Mutations in an antibody Fv against a Phyllobacterium DUF982 domain-containing protein

Target, the DUF982 domain-containing protein: MRRLRFESVTVETRHVGRYRVIASVDAAADFLAHDWPTEKGPIHLRARIACLDALENALSADEAREAFIEAAKESGILIRDDR

Starting binder, with VH and VL each numbered sequentially: VH: DVQLQESGPSLVKPSQTLSLTCSVTGDSIKRGDWSWIRKFPGNRLEYMGYVEDNGDTFYNPSLKSRISITRDTSKNQYYLDLNSVTTEDTATYYCANLRLDYWGQGTLVTVSA VL: DIVLTQSPATLSVTPGNSVSLSCRASQSVGNYVHWYQQKSHESPRLLIKFASILMSGIPSRFSGSGSGTDFTLSINSVETEDFGMYFCQQIYNAPLTFGGGTKLEIK

Predicted starting complex, target first:
């Protein structure tokens, strides 16, 4: 499976003070689907779709990364954008 | 290879619960996210909601107190329940995957006394 | 909710002529617009993802353009199998919303 790497993004997990470094579309998709620590807002679905379509080469990895960051900002879990 | 088929009643009385089944073949519903969409008379489409591979749901806020989407992974089926229907819920109901690249044939449900 | 306004509501065309269908969003949605075709008695079929990406198996006479708030589906040399309904959809913010549709019919 192709992972589609990008500049890392650090987010808070369900355990306050514990962080995860996300550096691929596959990892972002998994985090959005399985490990999202808070209530899901309207941008969460955009990020879900962007990541899934990037895995099928219908969107770039950078576009998926930006959607993930916007979802993380909406939920207040963005710690670091490592650009 | 993925196919979806809706089934359920074509006529429901006002105030009852509309219940539909989507049967999925060609893939396991445990690995995907699955949606319900409806098309009203006059061709207006509404995205109703979806269930994720972990069982979590998202519902359109316009329906949130009336809608439930559930699944039975052993039967490879997922379900729509829409409570307290009125004639305004008359529509063709479609099941589809999250990204809407696989659709069922649709089933017309009429809400009438 | 993001409102998508499609125009015209009905478009009559003689086969062989070209048409453009408009979709306007109530706020910027970037390129997060998809287009669907629905013929009589069929389910919707995804034609175009992300404003301009033609799906595999869709004839090349279909194309999409636009970004932000204004989007266009173009059909070069309309064929008789192209008649039916066309919907745009935004996937920018939940809840996902569709335009009201354009009916393409024979003149």
């Amino acid at each position: 499976m192709r992972r589609l790497r990008f500049e890392s993004v650090t987010v808070e997990t369900r355990h306050v003070g514990r962080y995860r470094v996300i550096a691929s579309v596959d990892a972002a998709a998994d985090f959005l689907a399985h490990d999202w620590p808070t209530e899901k807002g309207p941008i969460h679905l955009r990020a879900r779709i962007a990541c899934l379509d990037a895995l099928e080469n219908a969107l770039s990895a950078d576009e998926a990364r930006e959607a993930f960051i916007e979802a993380a900002k909406e939920s207040g879990i963005l710690i670091r954008d490592d650009r | 290879d993925v196919q979806l088929q809706e089934s359920g009643p074509s006529l429901v009385k006002p105030s009852q619960t509309l219940s539909l089944t989507c049967s999925v073949t060609g893939d396991s519903i445990k690995r995907g996210d699955w949606s319900w969409i409806r098309k009203f008379p006059g061709n207006r489409l509404e995205y109703m909601g979806y269930v994720e591979d972990n069982g979590d749901t998202f519902y359109n806020p316009s329906l949130k107190s009336r809608i439930s989407i559930t699944r039975d992974t052993s039967k490879n089926q997922y379900y729509l329940d829409l409570n307290s229907v009125t004639t305004e819920d008359t529509a063709t109901y479609y099941c589809a995957n999250l990204r809407l690249d696989y659709w069922g044939q649709g089933t017309l449900v009429t809400v009438s006394a | 909710d993001i409102v998508l306004t499609q125009s015209p509501a009905t478009l009559s065309v003689t086969p062989g002529n070209s048409v453009s269908l408009s979709c306007r969003a109530s706020q910027s949605v970037g390129n997060y617009v998809h287009w669907y075709q629905q013929k009589s008695h069929e389910s919707p079929r995804l034609l175009i993802k992300f404003a301009s990406i033609l799906m595999s198996g869709i004839p090349s006479r279909f194309s999409g353009s636009g970004s932000g708030t204004d989007f266009t589906l173009s059909i070069n040399s309309v064929e008789t199998e192209d008649f039916g309904m066309y919907f745009c959809q935004q996937i920018y913010n939940a809840p996902l919303t569709f335009g009201g549709g354009t009916k393409l019919e024979i003149k």

All structures and binding effects were predicted from computer-generated interfaces, not measured.

1. VH E52D shortened a CDR-H2 glutamate that formed salt bridges with target Lys40 and Arg48. The mutation was predicted to keep affinity about the same, so the starting design remained the running best. VH Asp52 reached only target Lys40, but VH Asp53 picked up target Arg48 and VH Leu98 met target Ile49, which may have compensated.

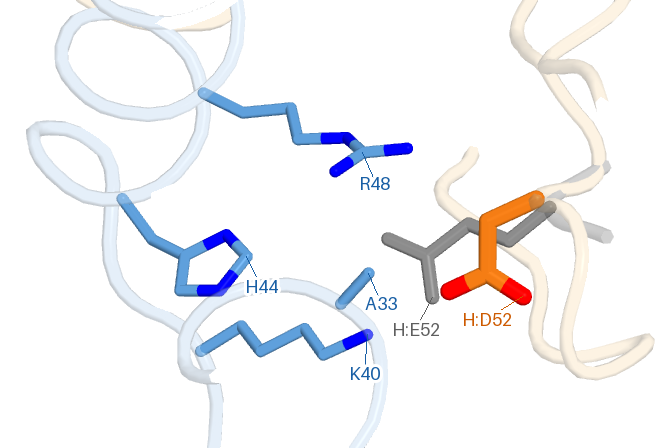
VH E52D near target Lys40 and Arg48, with the old side chain gray, the new one orange and target residues blue. Only one of the repeated predictions is pictured each time, with dashes for its possible hydrogen bonds; some don't hold up in repeat predictions, and the text doesn't count them.

2. VH E52Y/D53R/R99P with VL K49R replaced the acids facing target Lys40, Arg48 and His34, the arginine contacting target Leu52, Asp53 and Glu56, and a framework lysine paired with target Asp53. The modelled interface was far less stable. No reliable pose emerged, plausibly because so much charge pairing was removed at once.

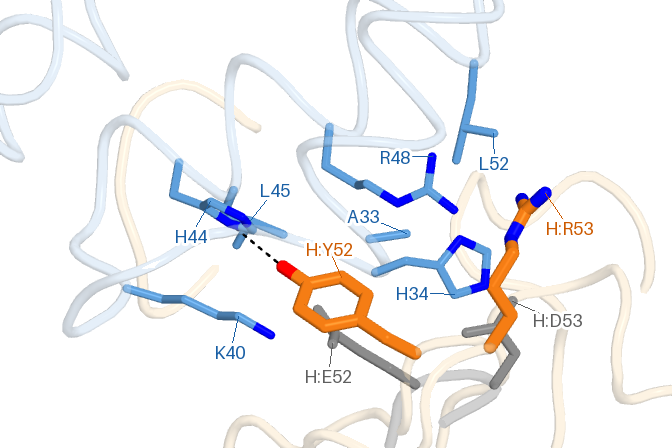
VH E52Y/D53R near target His34, Lys40 and Arg48.

3. VH R99K with VL N31L/N93I changed the CDR-H3 arginine bridging target Asp53 and Glu56, an asparagine grazing target Leu59 and Glu63, and another hydrogen-bonded to target Arg46. These mutations sharply decreased predicted affinity. The binder could not be placed with confidence. Lysine's shorter reach or isoleucine's lack of a polar group may have contributed.

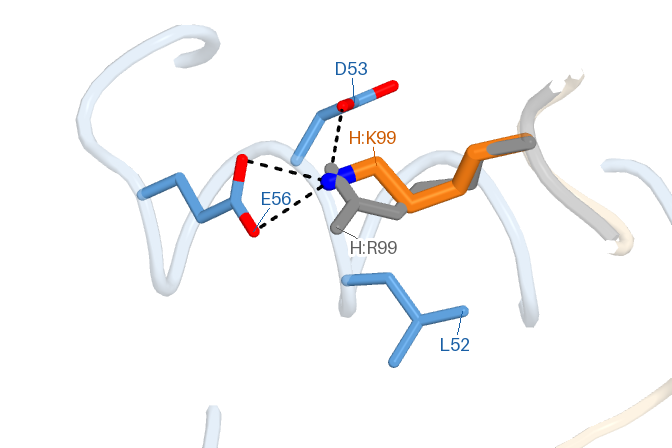
VH R99K near target Leu52, Asp53 and Glu56.

4. VH Y50V with VL F50N/Y92M removed aromatic rings lying, respectively, against target Leu45, the target's Asp53, Ala58 and Leu59 patch, and target Arg46. Compared with the running best, the mutant produced much looser predicted binding. Its pose was uncertain, but the replacements probably could not cover the same broad surfaces.

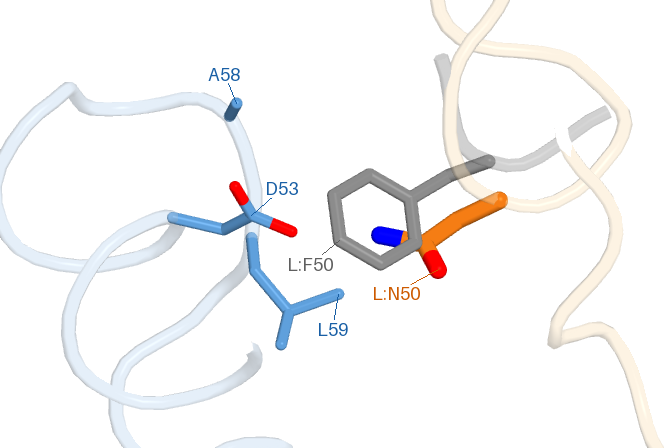
VL F50N near target Asp53, Ala58 and Leu59.

5. VH E52D returned with VL I91V/N93T/A94L. The old CDR-L3 residues contacted target Ile49, Arg46 and Pro42, respectively, the last through packing and a backbone hydrogen bond. Predicted binding deteriorated greatly versus the running best. There were no dependable contacts to explain this, though the neutrality of VH E52D alone pointed to the VL mutations or the combination.

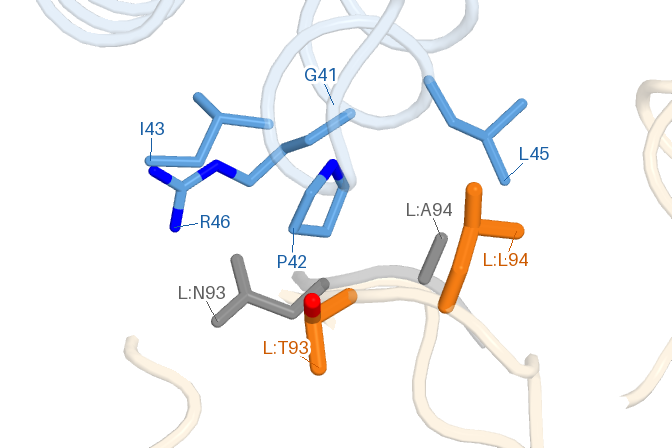
VL N93T/A94L near target Pro42, Ile43 and Arg46.

6. VH N54V with VL N93Y/L96K altered a faint contact with target Ala33, the hydrogen bond to target Arg46 and packing against target Leu45. The mutant was predicted to underperform the running best by a wide margin. It had no settled pose; placing a charged lysine against nonpolar target Leu45 was one likely cost.

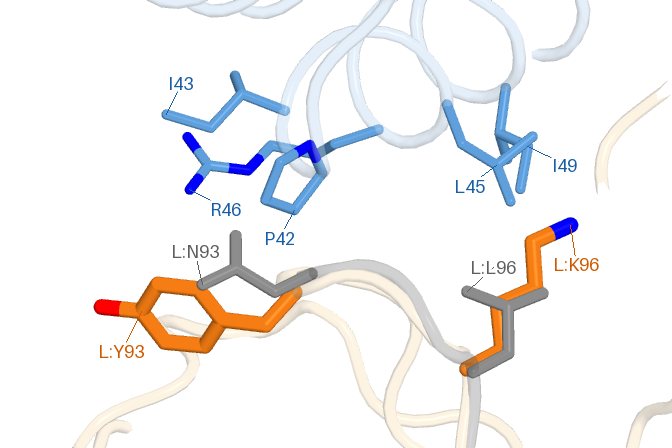
VL N93Y/L96K, overlaid on the earlier design's pose, near target Leu45 and Arg46.

7. VH D53A with VL Y32E/F50V replaced an aspartate hydrogen-bonded to target His34, a tyrosine resting on target Arg46 and the phenylalanine covering target Asp53, Ala58 and Leu59. Introducing them lowered computed affinity steeply. No clear binding mode remained, perhaps because a polar anchor and aromatic packing were lost together.

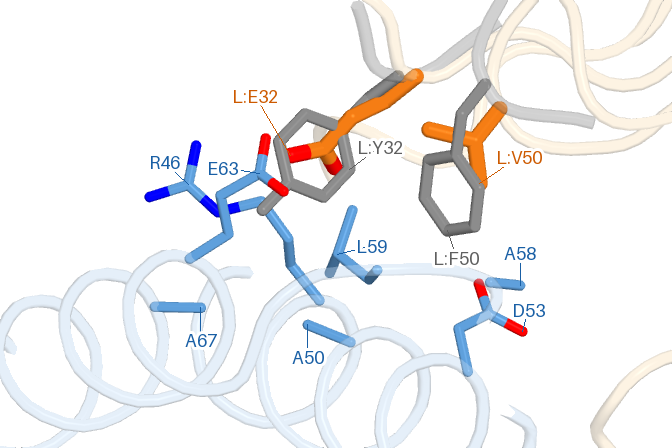
VL Y32E/F50V near target Arg46, Asp53, Leu59 and Glu63.

8. VH N54E with VL N31I/I91V/N93T changed asparagines that brushed target Ala33 (from VH) and target Leu59 and Glu63 (from VL), plus the CDR-L3 partners of target Ile49 and Arg46. The modelled interface was more stable, and this mutant became the running best. VH Glu54 lay against target His34, VL Ile31 and Tyr32 met target Glu63, and the tyrosine also hydrogen-bonded to it. VL Val91 still covered target Ile49, while VL Thr93 only skimmed target Pro42 and Ile43. The added contacts plausibly outweighed the lost hydrogen bond to target Arg46, though no mutation could be credited alone.

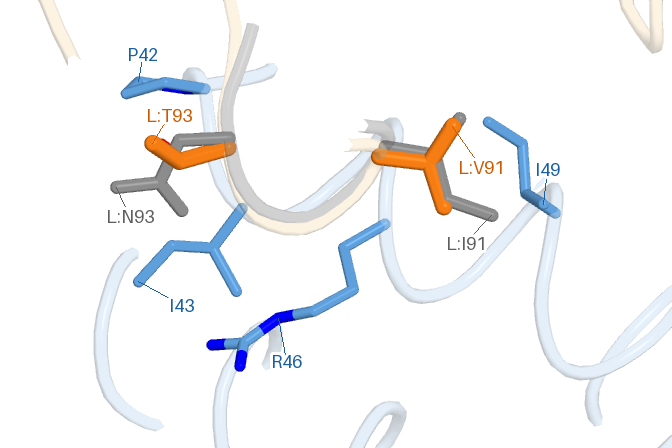
VL I91V/N93T near target Pro42, Ile43, Arg46 and Ile49.

9. VH D53Y with VL A94I/L96I changed the residues hydrogen-bonded to target His34, backbone-bonded to target Pro42 and packed against target Leu45. The mutations greatly decreased predicted affinity. Each new side chain still touched its partner, but the backbone bond to target Pro42 disappeared, as did the CDR-L1 contacts with target Glu63. Isoleucine branches close to the backbone and may have shifted how VL sat.

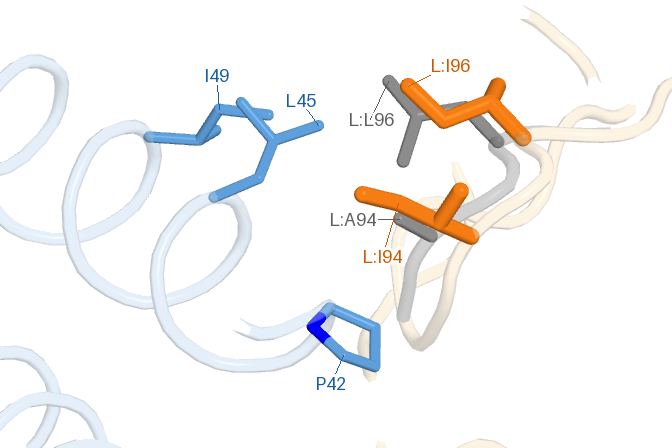
VL A94I/L96I near target Pro42, Leu45 and Ile49.

10. VL Y32A/Y92D/L96V removed the tyrosines against target Arg46, the first also bonded to target Glu63, and shortened the leucine on target Leu45. Computed binding was far looser than for the running best. The pose was unresolved, suggesting that an acid near target Arg46 could not make up for so much lost packing.

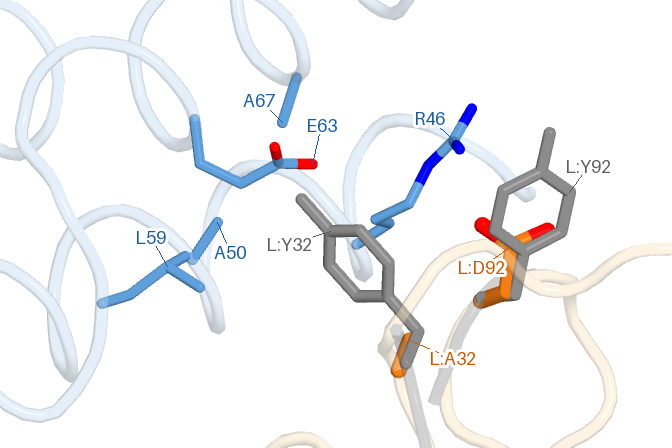
VL Y32A/Y92D, overlaid on the earlier design's pose, near target Arg46 and Glu63.

11. VH F58S replaced a CDR-H2 phenylalanine that leaned on target Lys40. Predicted binding improved over the running best, and the mutation was carried forward. The serine made no lasting target contact, and VL Ile31 lost its packing against target Glu63, so the contacts did not explain the gain. A small polar residue may simply have suited the charged surroundings better.

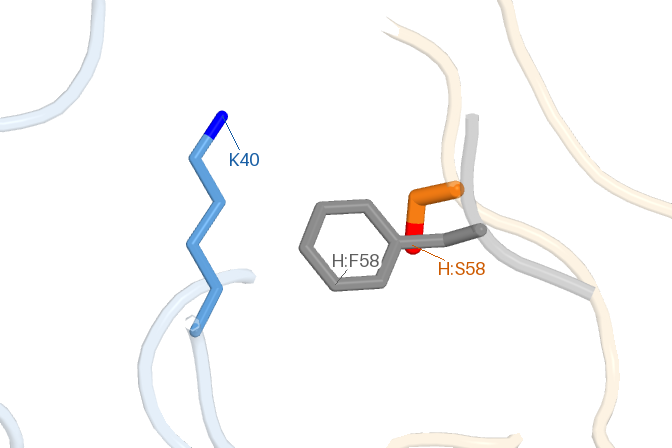
VH F58S near target Lys40.

12. VH E52D/D53E with VL I53T changed the glutamate bridging target Lys40 and Arg48, the aspartate bonded to target His34 and an isoleucine just reaching target Ala58. The mutant was predicted to outbind the running best and replaced it. VH Asp52 held target Lys40, while the longer VH Glu53 both hydrogen-bonded to target His34 and paired with target Arg48. VL Thr53 settled against target Ala58, VH Glu54 gained a hydrogen bond to target His34, and VH Arg99 reached target Ile49. Since VH E52D alone had been neutral earlier, the gain probably involved its companions.

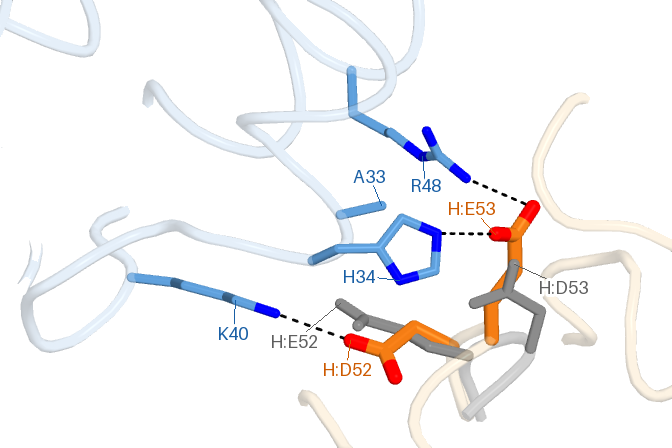
VH E52D/D53E near target His34, Lys40 and Arg48.

13. VH E54I/R99H with VL A94Y replaced a glutamate bonded to target His34, the arginine spanning target Ile49, Leu52 and Asp53, and the alanine on target Pro42. Introducing them lowered expected affinity drastically. No trustworthy pose was found. Histidine, shorter and mostly uncharged, would probably not have sustained the salt bridge to target Asp53, although the other mutations could also have hurt.

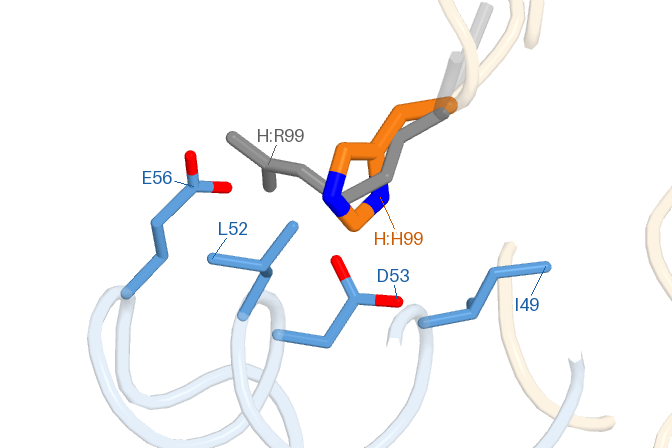
VH R99H near target Ile49, Leu52, Asp53 and Glu56.

14. VH L98M with VL Y92F/T93A/L96K changed the leucines on target Leu45, a tyrosine hydrogen-bonded to target Arg46 and the threonine skimming target Pro42 and Ile43. The interface was predicted to be much less stable. Its geometry was uncertain. As in mutant 6, lysine beside target Leu45 was a suspect, but it was never tested alone.

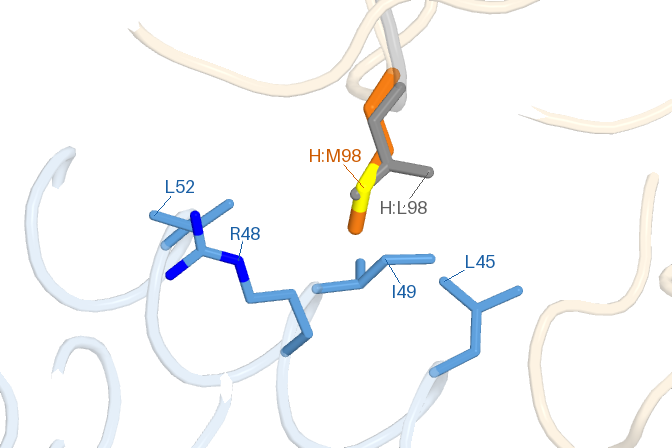
VH L98M, overlaid on the earlier design's pose, near target Leu45 and Ile49.

15. VH S28T/D33E/L98I with VL A94L altered a serine without a stable target contact, an aspartate paired with target Arg48, and residues against target Leu45 and Pro42. Predicted binding held roughly steady, and the running best was retained. VH Glu33 kept the salt bridge, VH Ile98 covered target Leu45 and Ile49, and VL Leu94 preserved the backbone bond to target Pro42. VL Thr53 also bonded to the backbone of target Ala58. The gains were perhaps offset by lost hydrogen bonds to target His34 and Glu63 and by VH Arg99 leaving target Ile49.

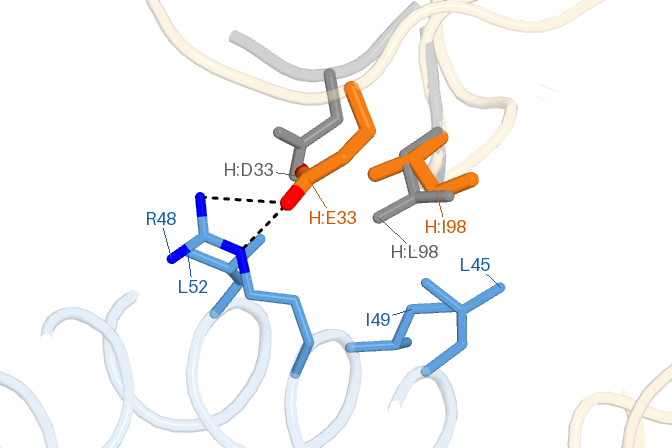
VH D33E/L98I near target Leu45, Arg48 and Ile49.

16. VH E54S/R99F with VL Y92H/L96I changed, in order, partners of target His34, of target Ile49, Leu52 and Asp53, of target Arg46 and of target Leu45. The mutant was predicted to underperform the running best. VH Ser54, VL His92 and VL Ile96 kept their partners, and VH Phe99 lay against target Leu52 and Asp53 without a salt bridge. Losing that charge pair and the backbone hydrogen bond to target Arg46 may have mattered, as may repulsion between VH Glu53 and target Asp30, now close together.

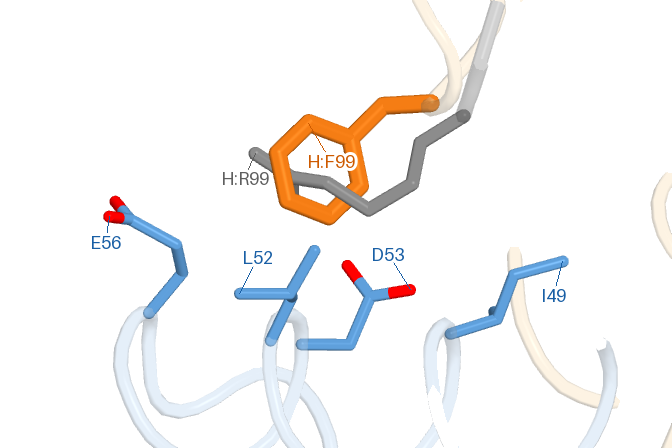
VH R99F near target Ile49, Leu52, Asp53 and Glu56.

17. VH D33Y/D52E/L98F with VL Y92R changed the acids paired with target Arg48 and Lys40, a leucine on target Leu45 and a tyrosine on target Arg46. These mutations lowered predicted affinity severely. No convincing pose formed; removing an acid from one target arginine while bringing positive charge to another was a plausible cause.

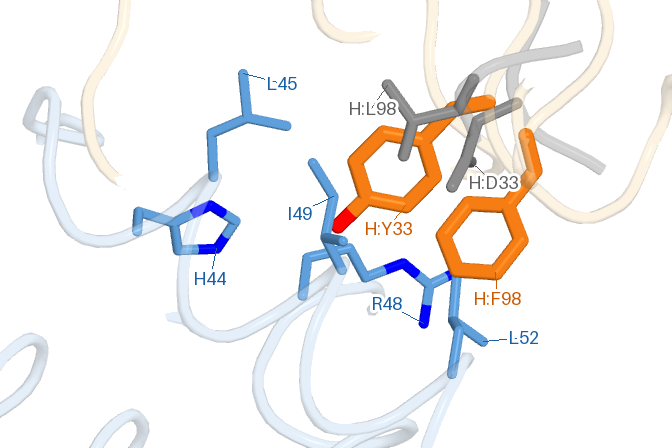
VH D33Y/L98F, overlaid on the earlier design's pose, near target Leu45, Arg48 and Ile49.

The overall best was mutant 12, which carried VH E52D/D53E/N54E/F58S and VL N31I/I53T/I91V/N93T. Its interface was modelled with confidence, and it was predicted to bind far better than the start.

Final binder: VH: DVQLQESGPSLVKPSQTLSLTCSVTGDSIKRGDWSWIRKFPGNRLEYMGYVDEEGDTSYNPSLKSRISITRDTSKNQYYLDLNSVTTEDTATYYCANLRLDYWGQGTLVTVSA VL: DIVLTQSPATLSVTPGNSVSLSCRASQSVGIYVHWYQQKSHESPRLLIKFASTLMSGIPSRFSGSGSGTDFTLSINSVETEDFGMYFCQQVYTAPLTFGGGTKLEIK

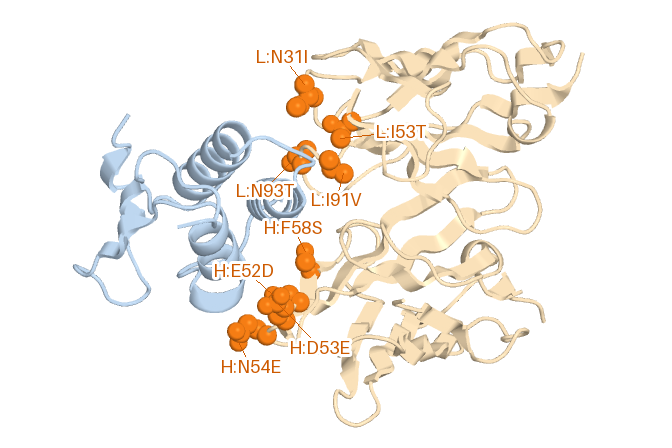
The final complex, with the target pale blue, the binder pale orange and side chains that differ from the start as orange spheres.

The predictions favored a binder that matched the target's charges around a nonpolar helical face. Acids at VH 33, 52, 53 and 54 served target Arg48, Lys40 and His34, while VH Arg99 and VL Lys49 paired with target Asp53. VH Tyr50 and aliphatic side chains at VH 98, VL 91 and VL 96 covered target Leu45 and Ile49. VL Tyr32 and Tyr92 held target Arg46, the former also reaching target Glu63, and VL Phe50 and Thr53 covered the loop around target Ala58. VL 94 kept its backbone bond to target Pro42 as alanine or, in one setting, leucine, and serine was preferred to phenylalanine at VH 58.

The predictions argued against lysine at VL 96, replacing VH Arg99, stripping the aromatic rings or removing the acids facing target Arg48. Each of these warnings came from mutants with several mutations, so the individual costs remained inferences.